# Design review: a minibinder for DNA G/T mismatch repair endonuclease

The target was DNA G/T mismatch repair endonuclease.

Target sequence: MTDVFTPEKRSWVMSRIRSKGTGIDIKMKEILTHTGIKFEMYPQIPGNPDFASRRLGITVFCDGDFWHGYDYRRGKIPKKQFWRNKIECNMERDLYVSGMLRSNGWSVLRFWEHDIDGNPDKCSGKIQRKIRERSARRGSKQSGRGSGRRAARHDSR

Starting binder: GVSVVYNPETDTFTVTGDGFTVVVPAGASYDRIGRKLVEELADLSDDDVLRVMWETLKAVERHRQ

Structure prediction before any mutation:
Amino acid sequence: MTDVFTPEKRSWVMSRIRSKGTGIDIKMKEILTHTGIKFEMYPQIPGNPDFASRRLGITVFCDGDFWHGYDYRRGKIPKKQFWRNKIECNMERDLYVSGMLRSNGWSVLRFWEHDIDGNPDKCSGKIQRKIRERSARRGSKQSGRGSGRRAARHDSR
Amino acid sequence: GVSVVYNPETDTFTVTGDGFTVVVPAGASYDRIGRKLVEELADLSDDDVLRVMWETLKAVERHRQ
């Protein structure tokens, strides 16, 4: 009997390579644990962030360099169009998901695999700044005084 | 078919099929495993690469449980 490679199996594969690496997610969990803020791993939140703090409204994504487009943007692209299309689709989905989460009140932090592995202090610094920013909002009462919009606010990819 | 065997001496999986052998570190992220398979199996059809990915990731996931 031939083992059929179904659309469901194909979707499973693409979902796994797009998201969770056990090693990188464990490293990020360690970074987040040292903050003293409770982060839920793999929360049931639209967009499937790897971690979230519901109390502070922070989501965290751990993006692999290849499938989320770090290498692609630097000219290291697959020869076959099929794989290029997969990477481009993931990049478009990342933008959509980040925008959707922000429109629903979440802060979105995205970290490249290579930064998590090789530059964890940089990642920790960005996380701590966001924790302080969101903690200050809770402490500034419910008066609705928002921080001024700044043109220099960038996605932390 | 595709064979995926864990080597505890090197902490790697050896992925073997018709005309190929690829070795992936057991601790590598799924992103890096998928990248390596795309790069090393360029002679296979896209569907065959996905099938090898399926077998490899299932084995890795099973090992980590």

All structures and binding effects were predicted by computer, and none was measured.

## The two binder helices and the target's aromatic residues

The first variant, V38I, probably left recognition of the target intact, per the model. In the binder's first helix, valine had rested against target W67 and W83. Isoleucine kept W83 and traded W67 for F66, apparently an even exchange of hydrophobic contacts. The starting binder remained the reference, the design on which new swaps were made and judged.

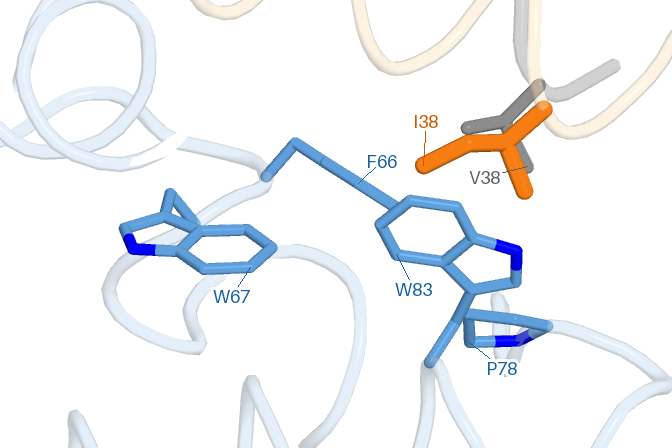
V38I beside target F66, W67, P78 and W83, with the old side chain in gray, the new one in orange and target residues in blue. Each close-up shows one of several predicted models, with close polar atoms joined by dashes; the text counts only contacts that most of the models share.

After R35W, L50V and M53F, the binder was predicted to hold the target more loosely than the reference did. Tryptophan at 35 gave up a salt bridge to target D71. In the second helix, V50 lost target F82 while reaching M14, and F53 exchanged target W67 and W83 for I17. Any of these losses could have contributed, and the swaps were dropped.

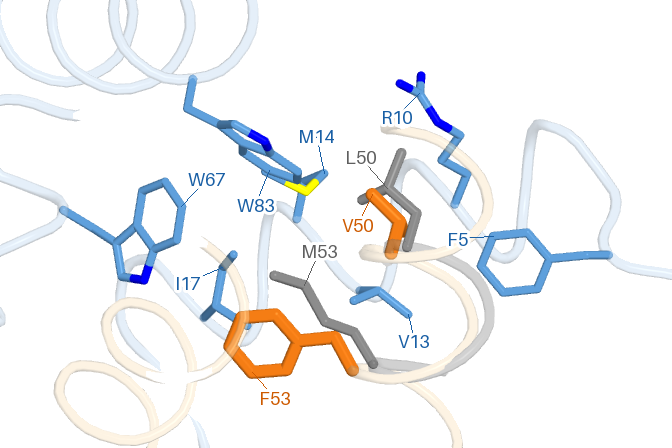
L50V and M53F among target F5, V13, M14, I17, W67 and W83.

The expected effect of R35V with R51Y on affinity was detrimental. Valine still touched target F66 but could not pair with D71. Tyrosine, in the second helix, stayed against target F5 without arginine's hydrogen bond to the D3 backbone. Both swaps removed polar links, a plausible cost, and neither was kept.

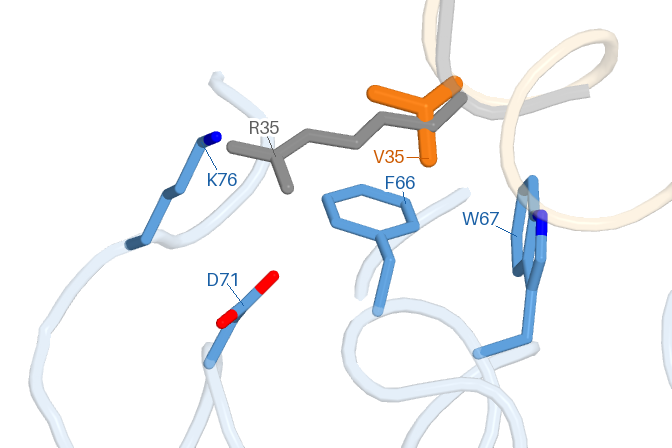
R35V near target F66, W67, D71 and K76.

The computed outcome of E55F was no real change in binding. This second-helix glutamate had sat near target D3, another negative charge, and phenylalanine lay against D3 instead. Relieving that repulsion seemed to be worth little, so E55 stayed.

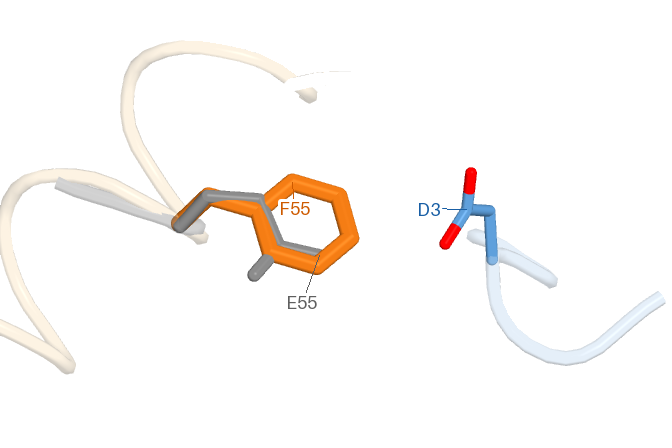
E55F next to target D3.

R35K, on its own, improved predicted affinity for the target. Like arginine, lysine lay against target F66 and formed a salt bridge with D71. Elsewhere, binder R51 lost its hydrogen bond to target D3, and binder E55 no longer sat near that acid. These contacts did not clearly explain the gain. The variant became the reference.

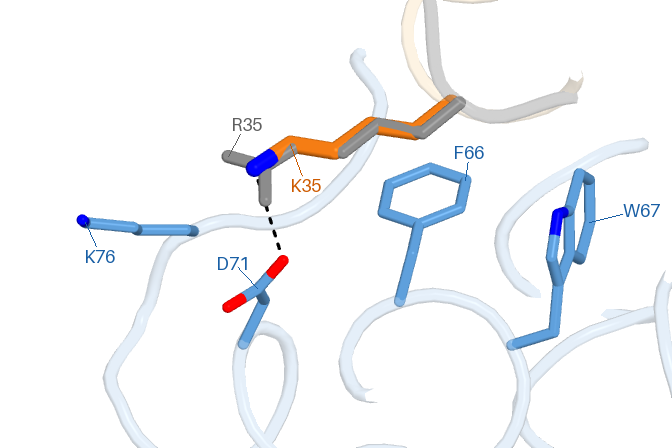
R35K with target F66, W67, D71 and K76.

## The sites around target W67 and W12

Per the model, D31W with K58L probably impaired recognition of the target. Early in the first helix, binder D31 had hydrogen-bonded to the backbone of target F66 and W67. Tryptophan reached target I17, I24 and E113 but gave up those side-chain bonds, and the bridge from binder K35 to target D71 disappeared. In the second helix, L58 only grazed target W12, where lysine had rested. Both swaps were set aside.

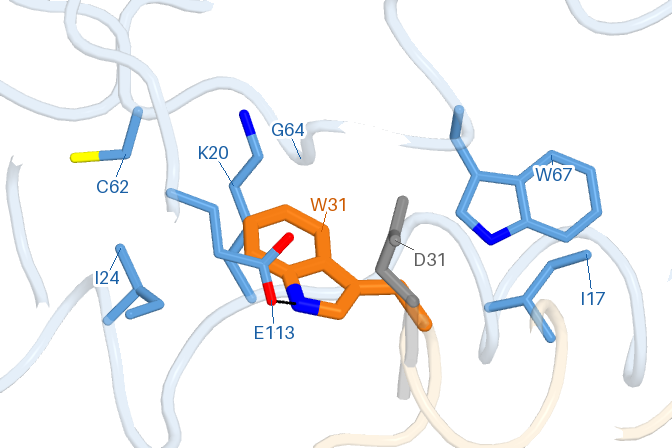
D31W among target I17, I24, G64, W67 and E113.

After D46E and W54R, both in the second helix, the modelled binder held the target more tightly than the reference did. E46 lay against target K80, F82 and W83, though without aspartate's salt bridge to K80. R54 kept tryptophan's contacts with target F5, K9, W12 and V13 despite the like charge on K9, suggesting that its long aliphatic stem could stand in for a ring. Binder L50 also gained target V13, and binder M53 gained target I17. Neither swap could be credited alone, and both entered the reference.

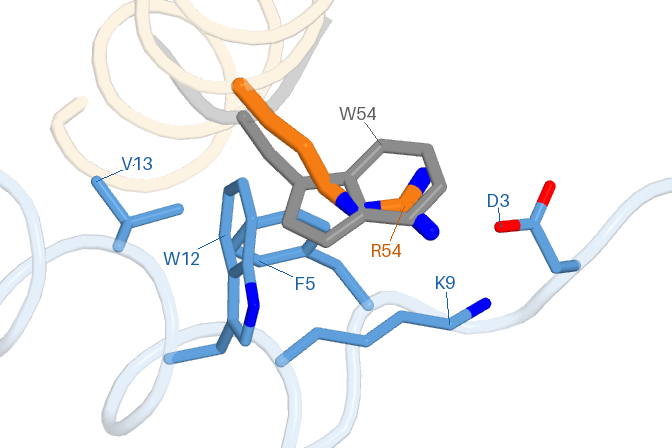
W54R beside target D3, F5, K9, W12 and V13.

No effect on affinity was expected from R54Y. Tyrosine covered the same target residues and removed the charge conflict with K9, while binder L50 lost target V13. Covering this patch seemed to matter more than the charge of the side chain that did it. R54 was retained.

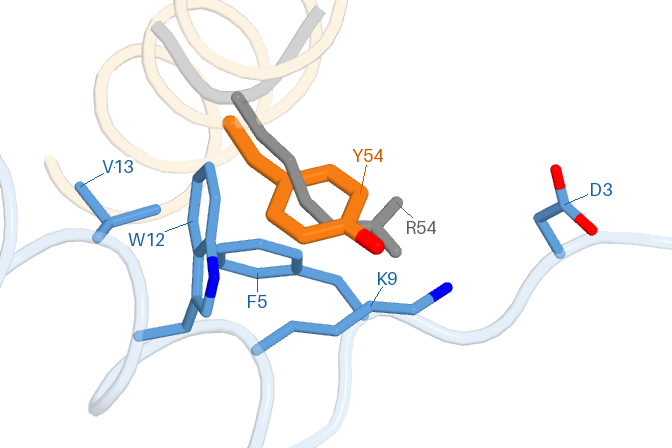
R54Y beside target D3, F5, K9, W12 and V13.

The predicted outcome of D31W with D43S was a loss of binding. Binder loop position 43 only brushed target K80 with either residue. W31 spread across a broad target surface and hydrogen-bonded to the backbone of I17 and R18, but aspartate's side-chain bonds and the bridge from binder K35 to target D71 were again lost. Extra surface apparently did not repay those polar links, and the reference stood.

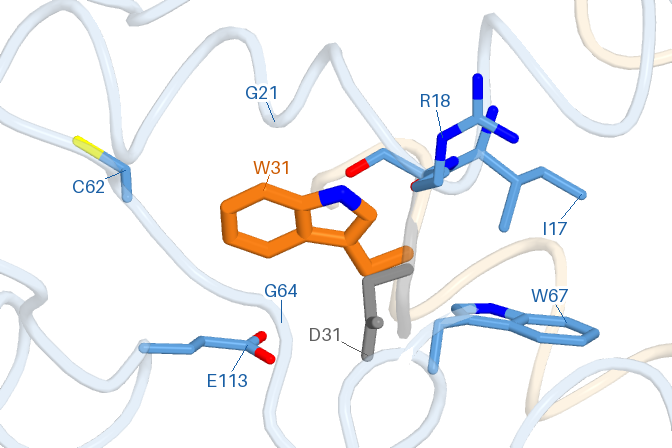
D31W with target I17, R18, G21, G64, W67 and E113.

## The helix ends and neighbouring loops

Together, S29R, E46W and L57E greatly weakened predicted affinity. The model could not place this binder reliably, so its new contacts were unknown. In the reference, loop residue S29 hydrogen-bonded to target E113, E46 lay against target K80, F82 and W83, and L57 skimmed target V13, R16 and I17. Added bulk at 29 or 46, or a charge near hydrophobic residues at 57, might have been responsible. The variant was discarded.

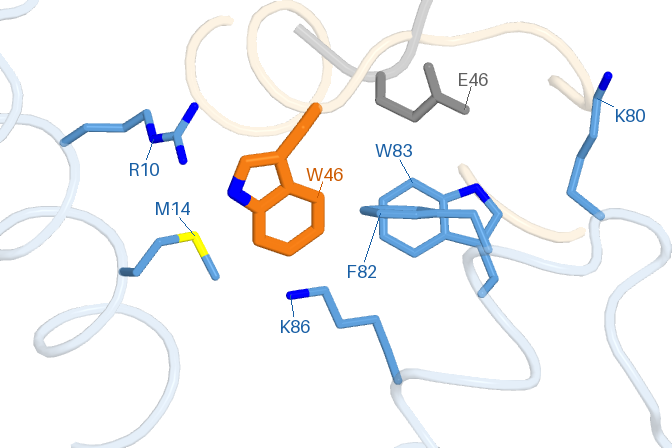
E46W near target R10, M14, K80, F82, W83 and K86.

According to the model, Y30H, E46P and L57F probably enhanced recognition of the target. Where leucine had made only glancing contact, F57 settled against target W12, V13, R16 and I17, a largely nonpolar surface suited to a ring. P46 kept glutamate's contacts near the start of the second helix, where proline is often tolerated. H30, in the first helix, kept target R16 but released I17 and T22, and binder D43 gained a salt bridge to target K79. F57 offered the most visible explanation, though no variant isolated it. All three swaps joined the reference.

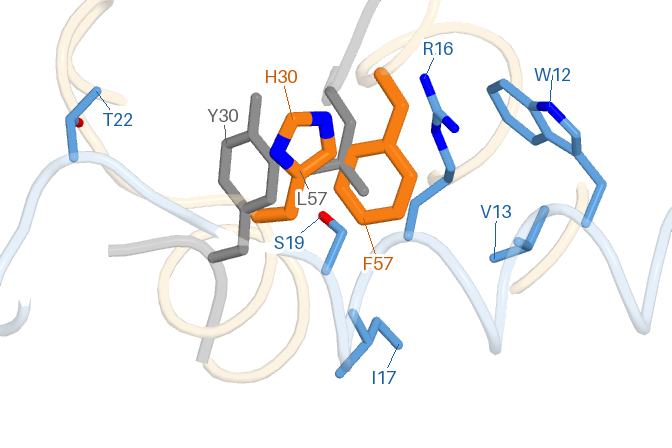
L57F and Y30H with target W12, V13, R16, I17, S19 and T22.

With D31H, D47W and E61L, the binder was expected to grip the target more loosely than the reference did. H31 added a hydrogen bond to target E113. In the second helix, W47 merely leaned on target R10, which aspartate had paired with, and L61 touched target W12 in place of a salt bridge to R16. Removing the acidic partners of these arginines may have outweighed the new contacts. Nothing was carried forward.

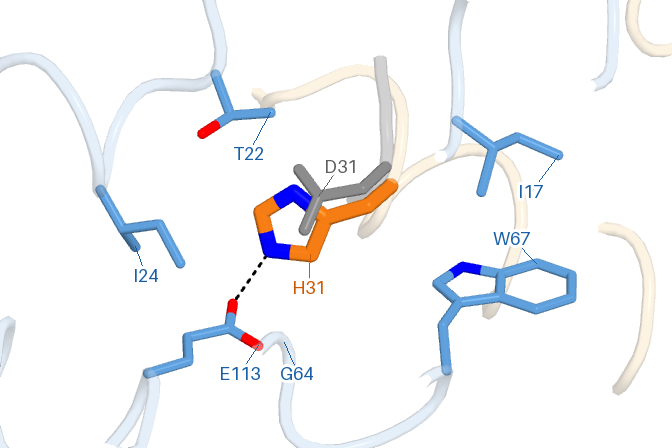
D31H among target I17, T22, I24, G64, W67 and E113.

The computed effect of V38A, P46E and E61R on affinity was strongly detrimental. Alanine kept target W83 but no longer reached F66 or W67, and E46 formed a salt bridge with target K80. R61 left target R16 for target Y42, and the binder shifted, breaking the bridges from its R32 to target E113 and D117. An earlier reference had carried E46, so the smaller side chain at 38 and the reversed charge at 61 were likelier causes. The reference was unchanged.

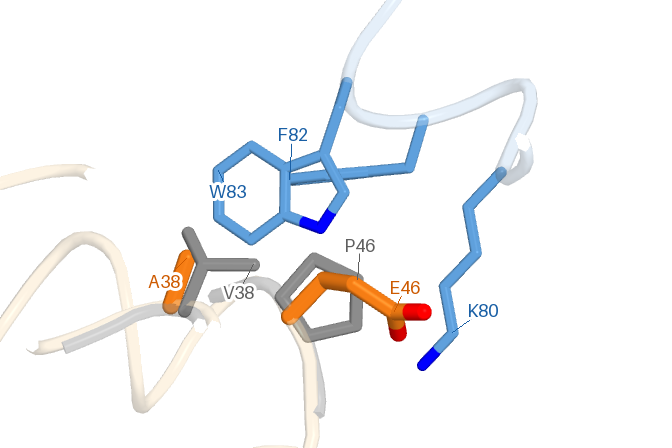
P46E and V38A near target K80, F82 and W83, with the old binder overlaid on the new pose.

The modelled outcome of R32Q with L44Q was no real change in binding. Glutamine at 32, in the first helix, gave up the salt bridges to target E113 and D117, while binder loop position 44 remained marginal to target K80. Binder D31 gained contact with target W67. The bridges appeared dispensable here, although compensation could not be excluded. Neither swap was adopted.

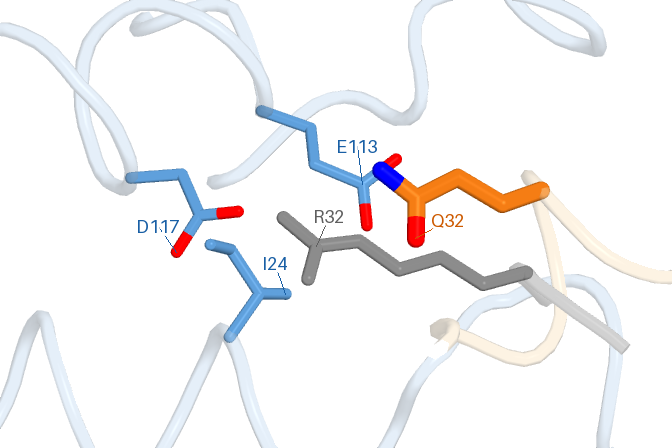
R32Q with target I24, E113 and D117.

## The hydrophobic centre and its rim

K35L, E39L and M53Y sharply weakened predicted affinity. L35 lost both target F66 and the salt bridge to D71, and L39, at an already peripheral first-helix position, found no lasting partner. Methionine at 53 had spanned target V13, I17 and W83, whereas tyrosine kept only I17 in a displaced binder. The missing charge, a rigid ring replacing a flexible chain, or both could have unseated it. The swaps were rejected.

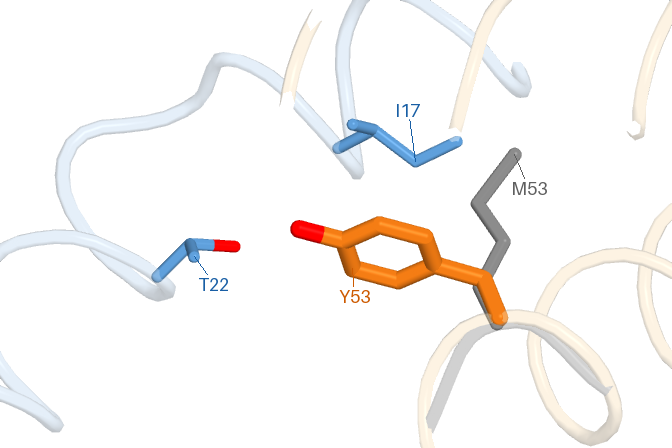
M53Y near target I17 and T22, with the old binder superimposed on the new pose.

Per the model, D31L with L50Y probably impaired recognition severely, and no dependable bound structure emerged. In the reference, L50 nestled among target F5, R10, V13, F82 and W83, where a larger, more polar tyrosine might not fit. Other replacements of binder D31 had also appeared in poorer variants, so the blame could not be assigned. The reference held.

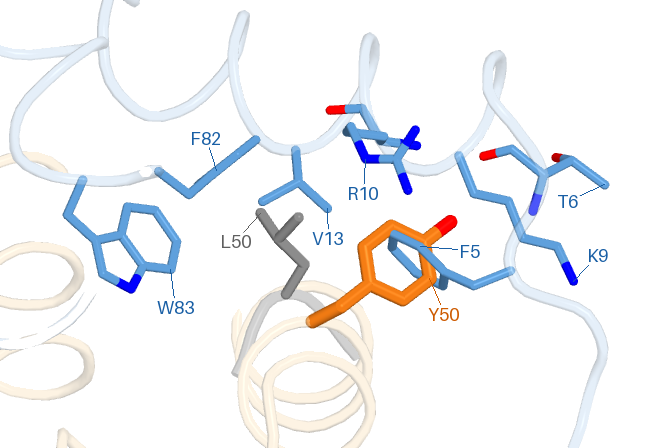
L50Y among target F5, R10, V13, F82 and W83, with the variant laid onto the earlier design's pose.

After A42Y, M53F and E61Y, the binder's predicted hold was looser than the reference's. In its loop, binder Y42 made a backbone hydrogen bond to target K80, which alanine had scarcely reached. However, F53 lost methionine's hydrophobic contacts, Y61 exchanged the salt bridge to target R16 for contact with K20, and the binder moved on the target. The losses at 53 and 61 plausibly dominated, and the variant was not kept.

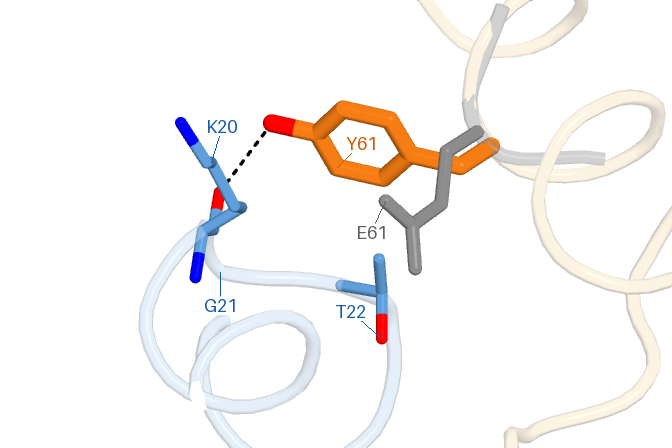
E61Y near target K20, G21 and T22, with the old binder overlaid on the new pose.

The expected effect of S29L on affinity was strongly detrimental. In the reference, this loop serine only lightly touched target T22 and G23, yet with leucine the model found no trustworthy placement for the binder. No new contacts could be read, but a shortage of room would fit both this result and the earlier variant containing S29R. Serine stayed.

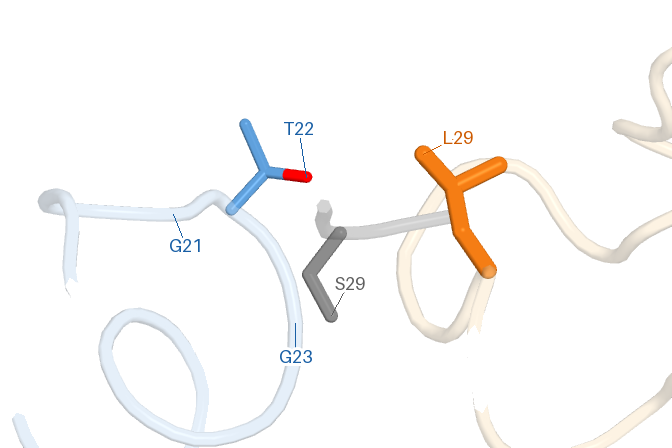
S29L beside target G21, T22 and G23, with the variant laid onto the earlier design's pose.

## The whole interface

The best design carried Y30H, R35K, D46P (by way of glutamate), W54R and L57F. It was predicted to bind far better than the starting binder, and its interface was modelled with confidence.

Final binder: GVSVVYNPETDTFTVTGDGFTVVVPAGASHDRIGKKLVEELADLSPDDVLRVMRETFKAVERHRQ

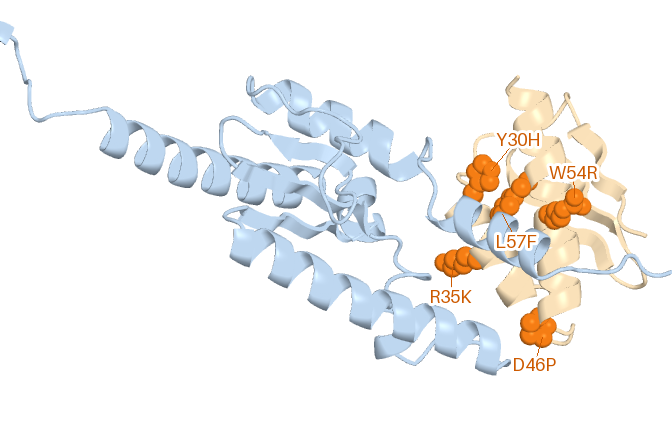
The final complex, with the target in pale blue, the binder in pale orange and side chains that differ from the start as orange spheres.

The predictions favored a closely fitted hydrophobic centre. Binder V38, P46, V49, L50 and M53 gathered around target W83, while binder F57 covered target W12, V13, R16 and I17. Leucine at 50 and flexible methionine at 53 looked worth preserving, since every variant replacing them fared worse, though always alongside other swaps. Position 38 accepted valine or isoleucine, and 54 accepted arginine or tyrosine, each large enough to span target F5 and W12.

Around that centre, the predictions favored complementary charges. Lysine at binder 35, facing target D71, was the only gain traced to a single swap. Acids at binder 47 and 61, facing target R10 and R16, had support only from combined swaps, as did aspartate at 31. Binder positions 32, 44 and 55 tolerated the swaps tried.

The clearest thing to avoid was bulk at binder 29, where leucine alone caused a large predicted loss. With less certainty, the predictions also disfavored bulky replacements at 31, rings at 50 or 53, alanine at 38, and removal of the positive charge at 35 or the negative charge at 61.